# Reading a nanobody interface on an Aciduliprofundum MJ1316 domain

The target is an MJ1316 RNA cyclic group end recognition domain-containing protein from Aciduliprofundum, possibly just one domain of it: MVRKILNEYKWRQDRDFNLIEVHYIDRLSPRGYAILKGEDIEDMGDRFIFTKNGMIPYHRVIRILYDGKIIYEKTRGYHNKYSKKP

The starting binder is a 122-residue nanobody: QVQLQESGGGLVQAGGSLRLSCAVSGSIAEIDETDWYRQAPGKQRELVASLLSDGITTYADSVKGRFTITRDNAKNTVYLQMNSLKPEDTAVYYCHAVLLTADSGPLFKQYWGQGTQVTVSS

The predicted pose of the binder on its target:
Amino acid sequence: MVRKILNEYKWRQDRDFNLIEVHYIDRLSPRGYAILKGEDIEDMGDRFIFTKNGMIPYHRVIRILYDGKIIYEKTRGYHNKYSKKP
Amino acid sequence: QVQLQESGGGLVQAGGSLRLSCAVSGSIAEIDETDWYRQAPGKQRELVASLLSDGITTYADSVKGRFTITRDNAKNTVYLQMNSLKPEDTAVYYCHAVLLTADSGPLFKQYWGQGTQVTVSS
Repeated sequence: MVRKILNEYKWRQDRDFNLIEVHYIDRLSPRGYAILKGEDIEDMGDRFIFTKNGMIPYHRVIRILYDGKIIYEKTRGYHNKYSKKP
Repeated sequence: QVQLQESGGGLVQAGGSLRLSCAVSGSIAEIDETDWYRQAPGKQRELVASLLSDGITTYADSVKGRFTITRDNAKNTVYLQMNSLKPEDTAVYYCHAVLLTADSGPLFKQYWGQGTQVTVSS
């Protein structure tokens, strides 16, 4: 999901990837997450987003914003869509 | 700096067992995952087992039911228990970790051990 969304925004000609923000879990941050900007992303690997100075595992991503708007948010308390109680 | 040191490899007969250990040392702020990979002669390195910080484990199909990955948090050591070993399990086994150091800021880095040889004779 995260990798697919990032690749879509990177390669679409009507999108500016520099407007991407990736919010990921950082338990050392007072707010509990850190921000990775699209301009700092070098590659989207199988399990990791790579930057010059390190990487972010996809499972740590909680939100993706484009131009300040949420385009992906990790669901908490999400029921199984095949279950009896939405 | 972070170091991964494997131990416990060796020669064992088919059907036998081995337990690999990987001691993770250094200025570690947070571990995201620890893994075991292996590489047999003439083959690409493959993921064998993975343990996420939340306890979720995954295994390659070829080792499911025979191998178990565990972690001792007090020792910062991850283990691979290998039972019912087969000649096809012969490989160099590598410990791998994804973690934050005290110096890395909010970005994770990956680290590899030097490997330990496991040889399973028929």

The site combines strand residues of the target (Tyr24, Phe48, Met55, Ile56, Pro57) with a basic rim: Arg27 and Arg47 in loops, and Arg60 beside His59 in a helix. Initially, the binder's CDR1 offers the arginines acidic side chains, while CDR3 lies against the strands.

All structures are computed, and each substitution's effect is deduced from how a predictive model rates the interface, without any measurement. Each design is built on and compared with the incumbent, the best design so far. Numbering is sequential along each chain and follows no antibody scheme.

## The edge of CDR1 and the face of CDR3

With A29S, predicted binding is essentially unchanged. Binder Ala29 only grazes target Leu28, and serine makes no lasting contact, so the added hydroxyl appears to have no partner. The starting design remains the incumbent.

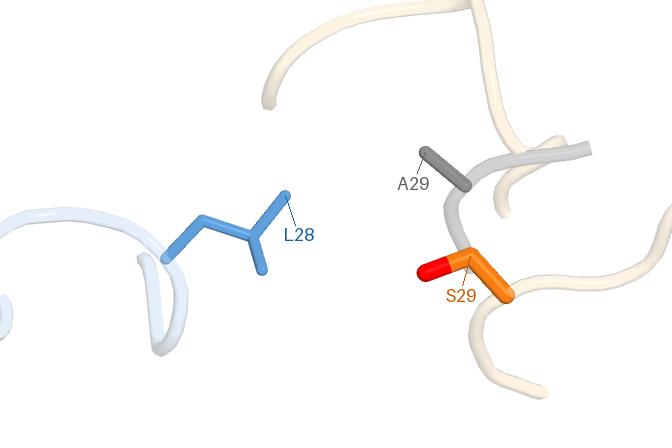
A29S near target Leu28, with the old side chain in gray, the new one in orange and target residues in blue. Throughout, dashed lines are the polar contacts of just the one model drawn; the discussion ignores those that don't recur across predictions.

I31N, also in CDR1, is predicted to weaken binding. Ile31 hardly reaches target Arg60, yet with asparagine the model cannot place the binder reliably. So marginal a contact does not explain the loss, and isoleucine may instead be supporting the loop's shape.

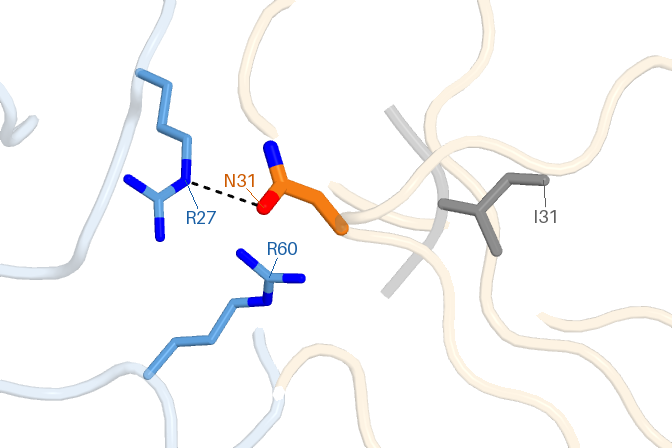
I31N with target Arg27 and Arg60.

In CDR3, V98N makes the modelled interaction much weaker. Val98 rests against target Phe48 and Met55, and the variant has no dependable pose. A polar amide is probably a poor match for these nonpolar partners, which cannot replace the hydrogen bonds it makes with water.

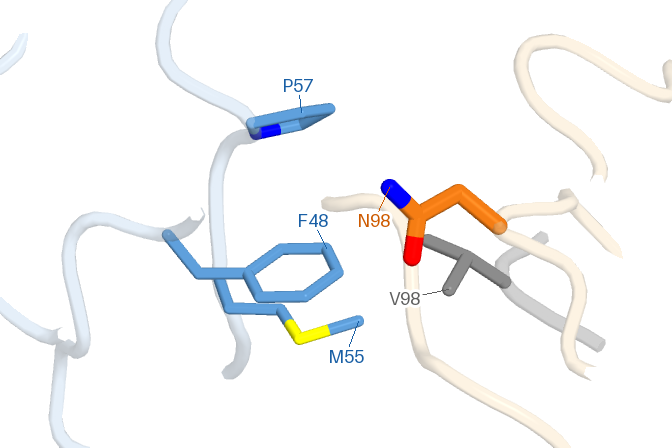
V98N with target Phe48, Met55 and Pro57.

The pair P106M and L107I is inferior by the score. In the incumbent, Pro106 touches target Tyr24 and Ala34 and hydrogen-bonds to Tyr24 through its backbone, while Leu107 lies against target Asn53, Gly54 and Ile56. The variant's placement is uncertain. Losing proline's rigidity or moving the branch point at 107 could each disturb the fit.

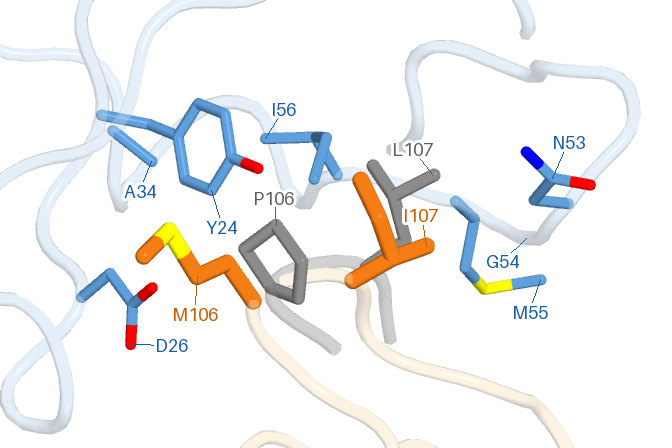
P106M and L107I with target residues including Tyr24, Ala34, Asn53, Gly54 and Ile56.

I31M is expected to reduce affinity sharply. The faint contact with target Arg60 again gives way to an unresolved pose. Since both a polar and a flexible nonpolar replacement fare worse, isoleucine's branched shape may matter more than hydrophobicity alone. The starting design still stands.

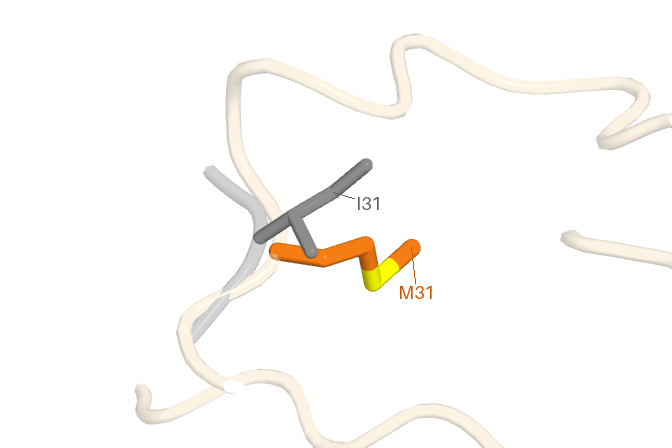
I31M laid onto the earlier design's pose, with no target residue close enough to be drawn.

## Around the target's Asp26 to Leu28 loop and Arg60

L100M is predicted to strengthen binding. Leu100 in CDR3 has no steady partner, whereas methionine reaches target Leu28, plausibly because its unbranched chain can extend further. There are apparent costs: binder Asp35 loses its salt bridge to target Arg47, Pro106 stops packing against target Tyr24, and binder Glu30 moves near the like-charged target Asp26. This design becomes the incumbent.

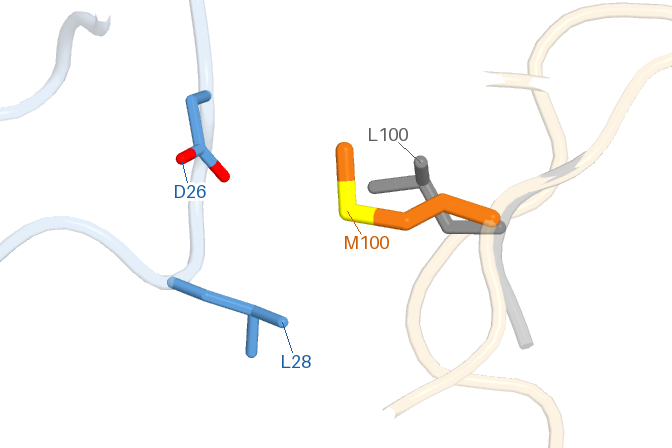
L100M with target Asp26 and Leu28.

With E30L, the modelled interaction gets weaker. Glu30 lies along target Arg27, hydrogen-bonds to its backbone and forms a salt bridge with Arg60, while leucine only brushes Arg60. Binder Tyr37 gains a hydrogen bond to target Arg47, but Met100 leaves Leu28. In this background, relief from Asp26 seems not to repay the lost contacts.

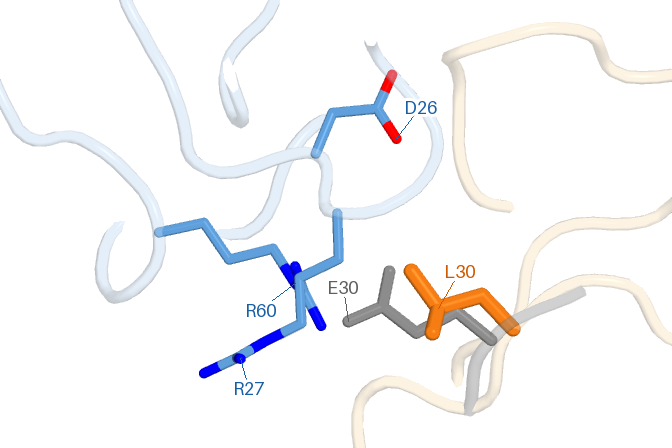
E30L with target Asp26, Arg27 and Arg60.

F108R is far inferior by the score. Phe108 pairs its backbone with that of target Met55 and sets its ring against Met55, Pro57 and Arg60. Arginine keeps the backbone bond and the Met55 and Pro57 contacts, but brings a positive charge close to Arg60. Binder Asp32 also loses hold of target His59. Repulsion is the likely problem, and extra packing by Pro106 and Leu107 does not compensate.

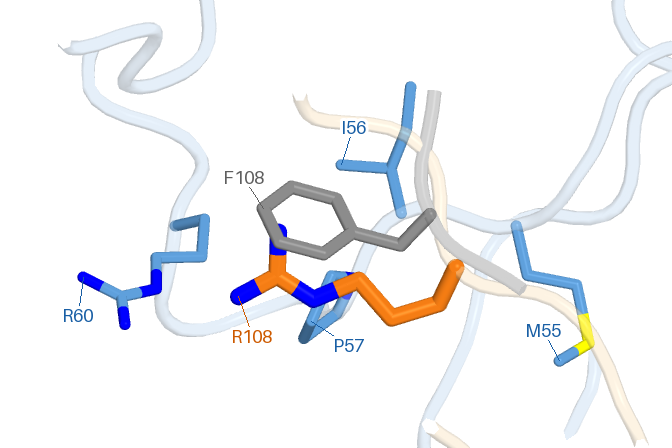
F108R with target Met55, Ile56, Pro57 and Arg60.

Combining E30T, D32W and L107N greatly reduces predicted binding. No reliable pose emerges, so only the old contacts can guide us. Glu30 and Asp32 both form salt bridges with target Arg60, and Asp32 also hydrogen-bonds to His59. Removing both charges while making the Leu107 packing position polar probably undermines several supports at once.

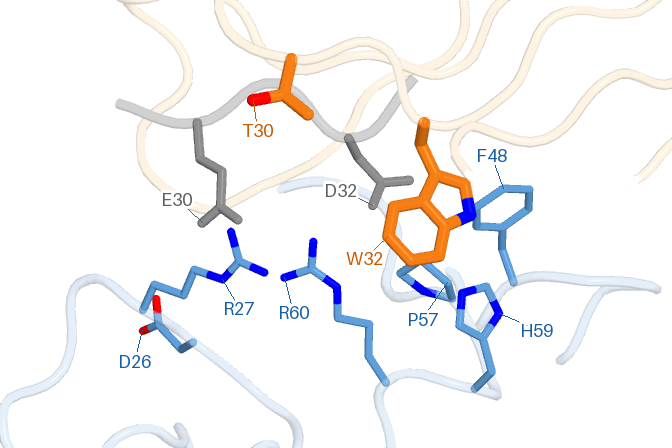
E30T and D32W with target residues including Arg27, Pro57, His59 and Arg60.

E30G, P106Y and K109R together are expected to reduce affinity greatly, and the model again fails to settle on a pose. Glycine removes the side chain that engages target Arg27 and Arg60, and tyrosine replaces the constrained proline beside target Tyr24. Lys109 only skims target Asn53 and Met55. Looser loops are a possible cause, but the blame cannot be divided. The L100M design remains the incumbent.

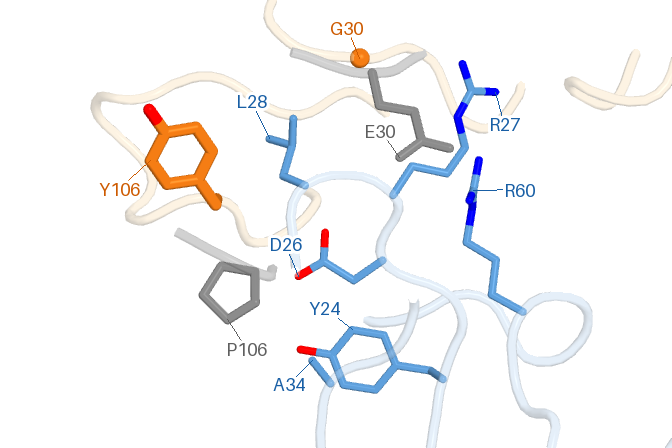
E30G and P106Y with target residues including Tyr24, Arg27, Ala34 and Arg60.

## CDR2, Asp32 and the CDR3 side chains along the strands

S53D with L107Y improves predicted binding. In CDR2, binder Ser53 scarcely meets target Arg60, but aspartate forms salt bridges with both Arg27 and Arg60. Tyr107 keeps leucine's contacts with target Asn53, Gly54 and Ile56 and extends to Thr51. Better charge matching and a broader packing surface could both contribute. Neither is tested alone, and both enter the incumbent.

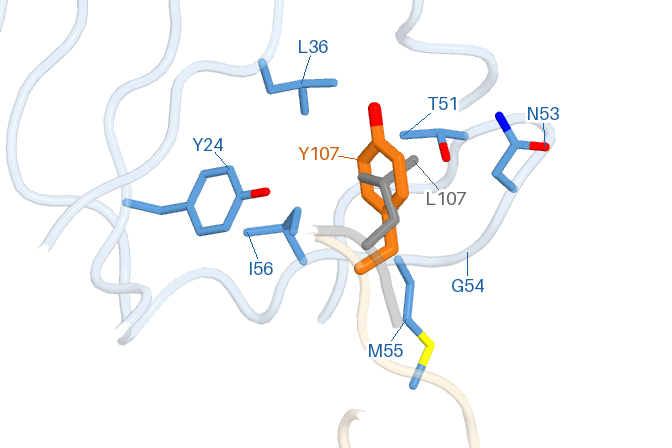
L107Y with target residues including Thr51, Asn53, Gly54 and Ile56.

D32S plus Y107S is predicted to weaken binding substantially. Ser32 hydrogen-bonds to target His59 and Arg60, but gives up the salt bridge and the packing against Pro57 and His59. Ser107 bonds to the backbone of target Asn53 and touches Gly54, while losing Thr51 and Ile56. Binder Glu33, Tyr37 and Leu52 also gain contacts, so new hydrogen bonds seem a poor exchange here for charge and covered surface.

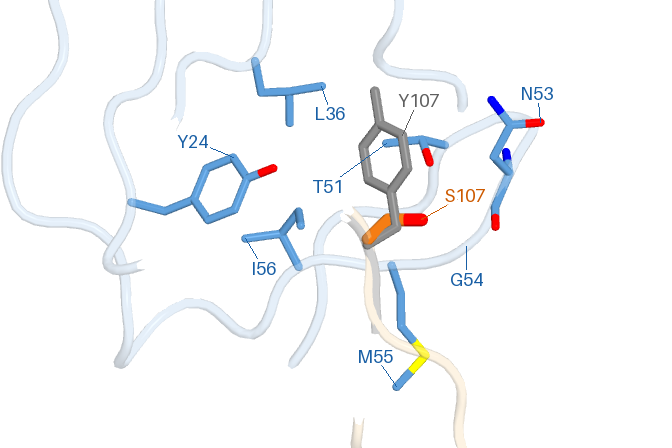
Y107S with target residues including Thr51, Asn53, Gly54 and Ile56.

With D32W and E33Q, the modelled interaction gets far weaker. Trp32 spreads across target Phe48, Pro57, His59 and Arg60, but loses aspartate's hydrogen bond and salt bridge. Gln33 retains only a glancing contact with target Arg47 and Phe48, where Glu33 has a salt bridge to Arg47. Binder Glu30 also loses its packing and hydrogen bond with Arg27. Added bulk apparently cannot replace this polar network, although the two substitutions cannot be judged separately.

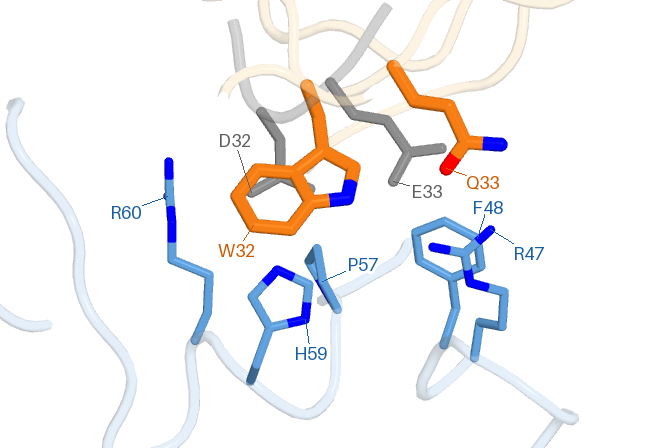
D32W and E33Q with target Arg47, Phe48, Pro57, His59 and Arg60.

The aromatic trio E30Y, F108Y and Q110F is much inferior by the score. Tyr30 lies against target Arg27 and Leu28 without glutamate's salt bridges. Tyr108 keeps the backbone pairing, adds packing with target Tyr24 and Ile56, and hydrogen-bonds to the backbone of Ile25. Phe110 touches Met55 just as glutamine does. Meanwhile, binder Asp32 loses packing on Pro57 and His59, and Val98 leaves Met55, suggesting that the larger rings displace useful contacts. The incumbent still carries just L100M, S53D and L107Y.

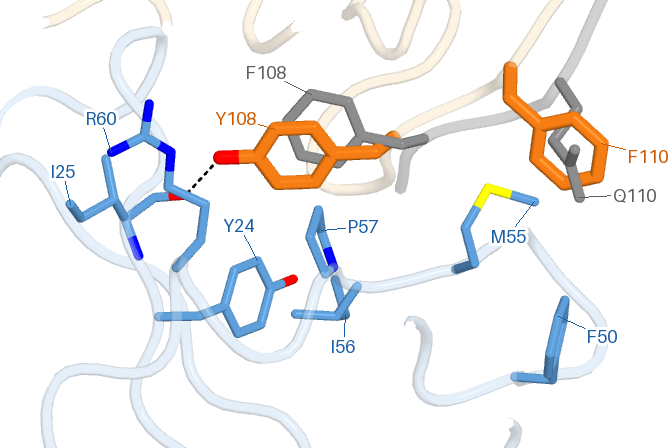
F108Y and Q110F with target residues including Tyr24, Ile25, Met55, Pro57 and Arg60.

## The loop flanks and the Arg47 side

E30L, A102P and K109L together are expected to enhance affinity, and all are carried forward. Leu30 trades glutamate's polar contacts for light touches on target Leu28 and Arg60, ending the like-charge encounter with Asp26. Pro102 has no steady target contact, like the alanine it replaces, and Leu109 only brushes target Asn53 to Met55. Elsewhere, binder Asp35 regains its salt bridge to target Arg47, Tyr37 hydrogen-bonds to that arginine, and Leu52 meets target His59.

E30L alone lowers predicted binding in the earlier background, so context matters. Binder Asp53 now serves Arg27 and Arg60 and may make Glu30 dispensable. Alternatively, the gain may come from proline stiffening CDR3, or from removing a lysine near a basic site.

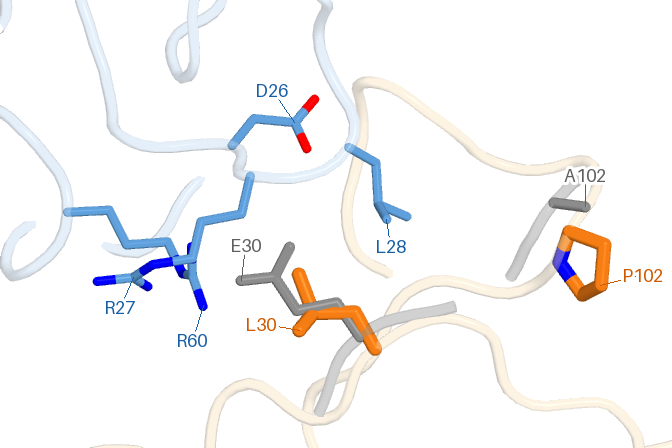
E30L and A102P with target Asp26, Arg27, Leu28 and Arg60.

E33S is superior by the score and joins the incumbent. Glu33 has a salt bridge to target Arg47 and packs against Phe48, while serine barely reaches Arg47, so the lost contacts do not explain the gain. Perhaps a small residue leaves more room for binder Asp35 and Tyr37, which already engage that arginine.

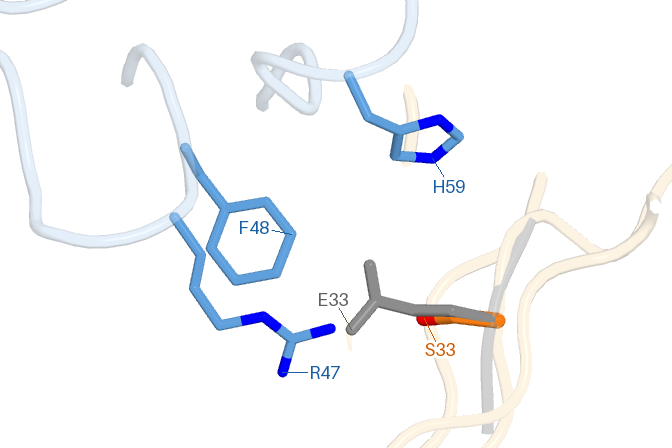
E33S with target Arg47, Phe48 and His59.

With L30E, T58D and L109R, predicted binding is reduced. Leu30 by now packs against target Arg27. Glutamate keeps that contact and restores the backbone hydrogen bond and the Arg60 salt bridge, but also the proximity to Asp26. Position 58 in CDR2 has no steady contact either way, and Arg109 hydrogen-bonds to the backbone of target Asn53. However, binder Leu47 and Ser50 lose target Arg47, and His96 loses target Phe48. Those losses may outweigh the new bonds, and the incumbent is kept.

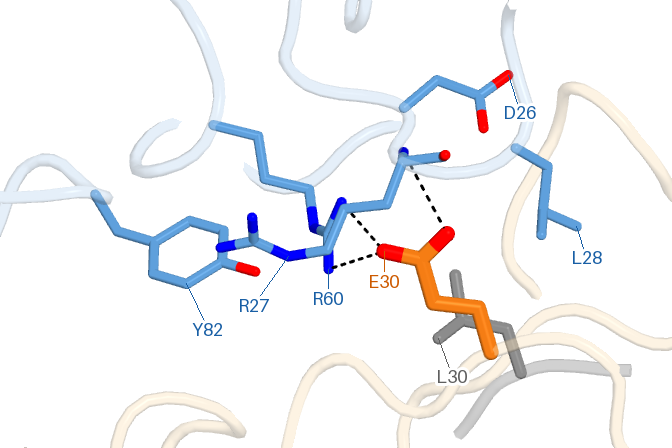
L30E with target residues including Asp26, Arg27, Leu28 and Arg60.

## What this target wants from a binder

The best design carries E30L, E33S, S53D, L100M, A102P, L107Y and K109L. It has a confidently modelled interface and far stronger predicted binding than the start.

Its sequence is: QVQLQESGGGLVQAGGSLRLSCAVSGSIALIDSTDWYRQAPGKQRELVASLLDDGITTYADSVKGRFTITRDNAKNTVYLQMNSLKPEDTAVYYCHAVLMTPDSGPYFLQYWGQGTQVTVSS

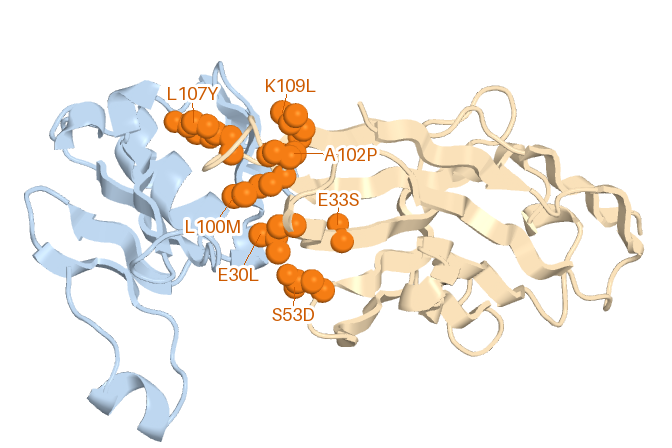
The final complex, with the target in pale blue, the binder in pale orange and side chains that differ from the start as orange spheres.

The predictions favor well-placed acids against the basic rim. Binder Asp32 engages target His59 and Arg60, Asp53 bridges Arg27 and Arg60, and Asp35 meets Arg47 with support from Tyr37, Leu47 and Ser50. More negative charge is not automatically better: position 33 prefers serine to glutamate, and Leu30 is favored in the final context.

Across the strands, the predictions favor nonpolar and aromatic CDR3 side chains. Val98 covers target Phe48 and Met55, Tyr107 lies over Thr51, Asn53 and Gly54, and Phe108 combines backbone pairing to Met55 with packing on Met55, Pro57 and Arg60. Met100 reaches the target's Asp26 to Leu28 loop, and Pro106 hydrogen-bonds to Tyr24 through its backbone.

The clearest things to avoid are asparagine at 98, a positive charge at 108, and replacing Ile31 merely because it makes little contact. Designs that remove Asp32, replace Pro106 or put a small polar residue at 107 also have weaker predicted binding, though that evidence comes only from combined substitutions.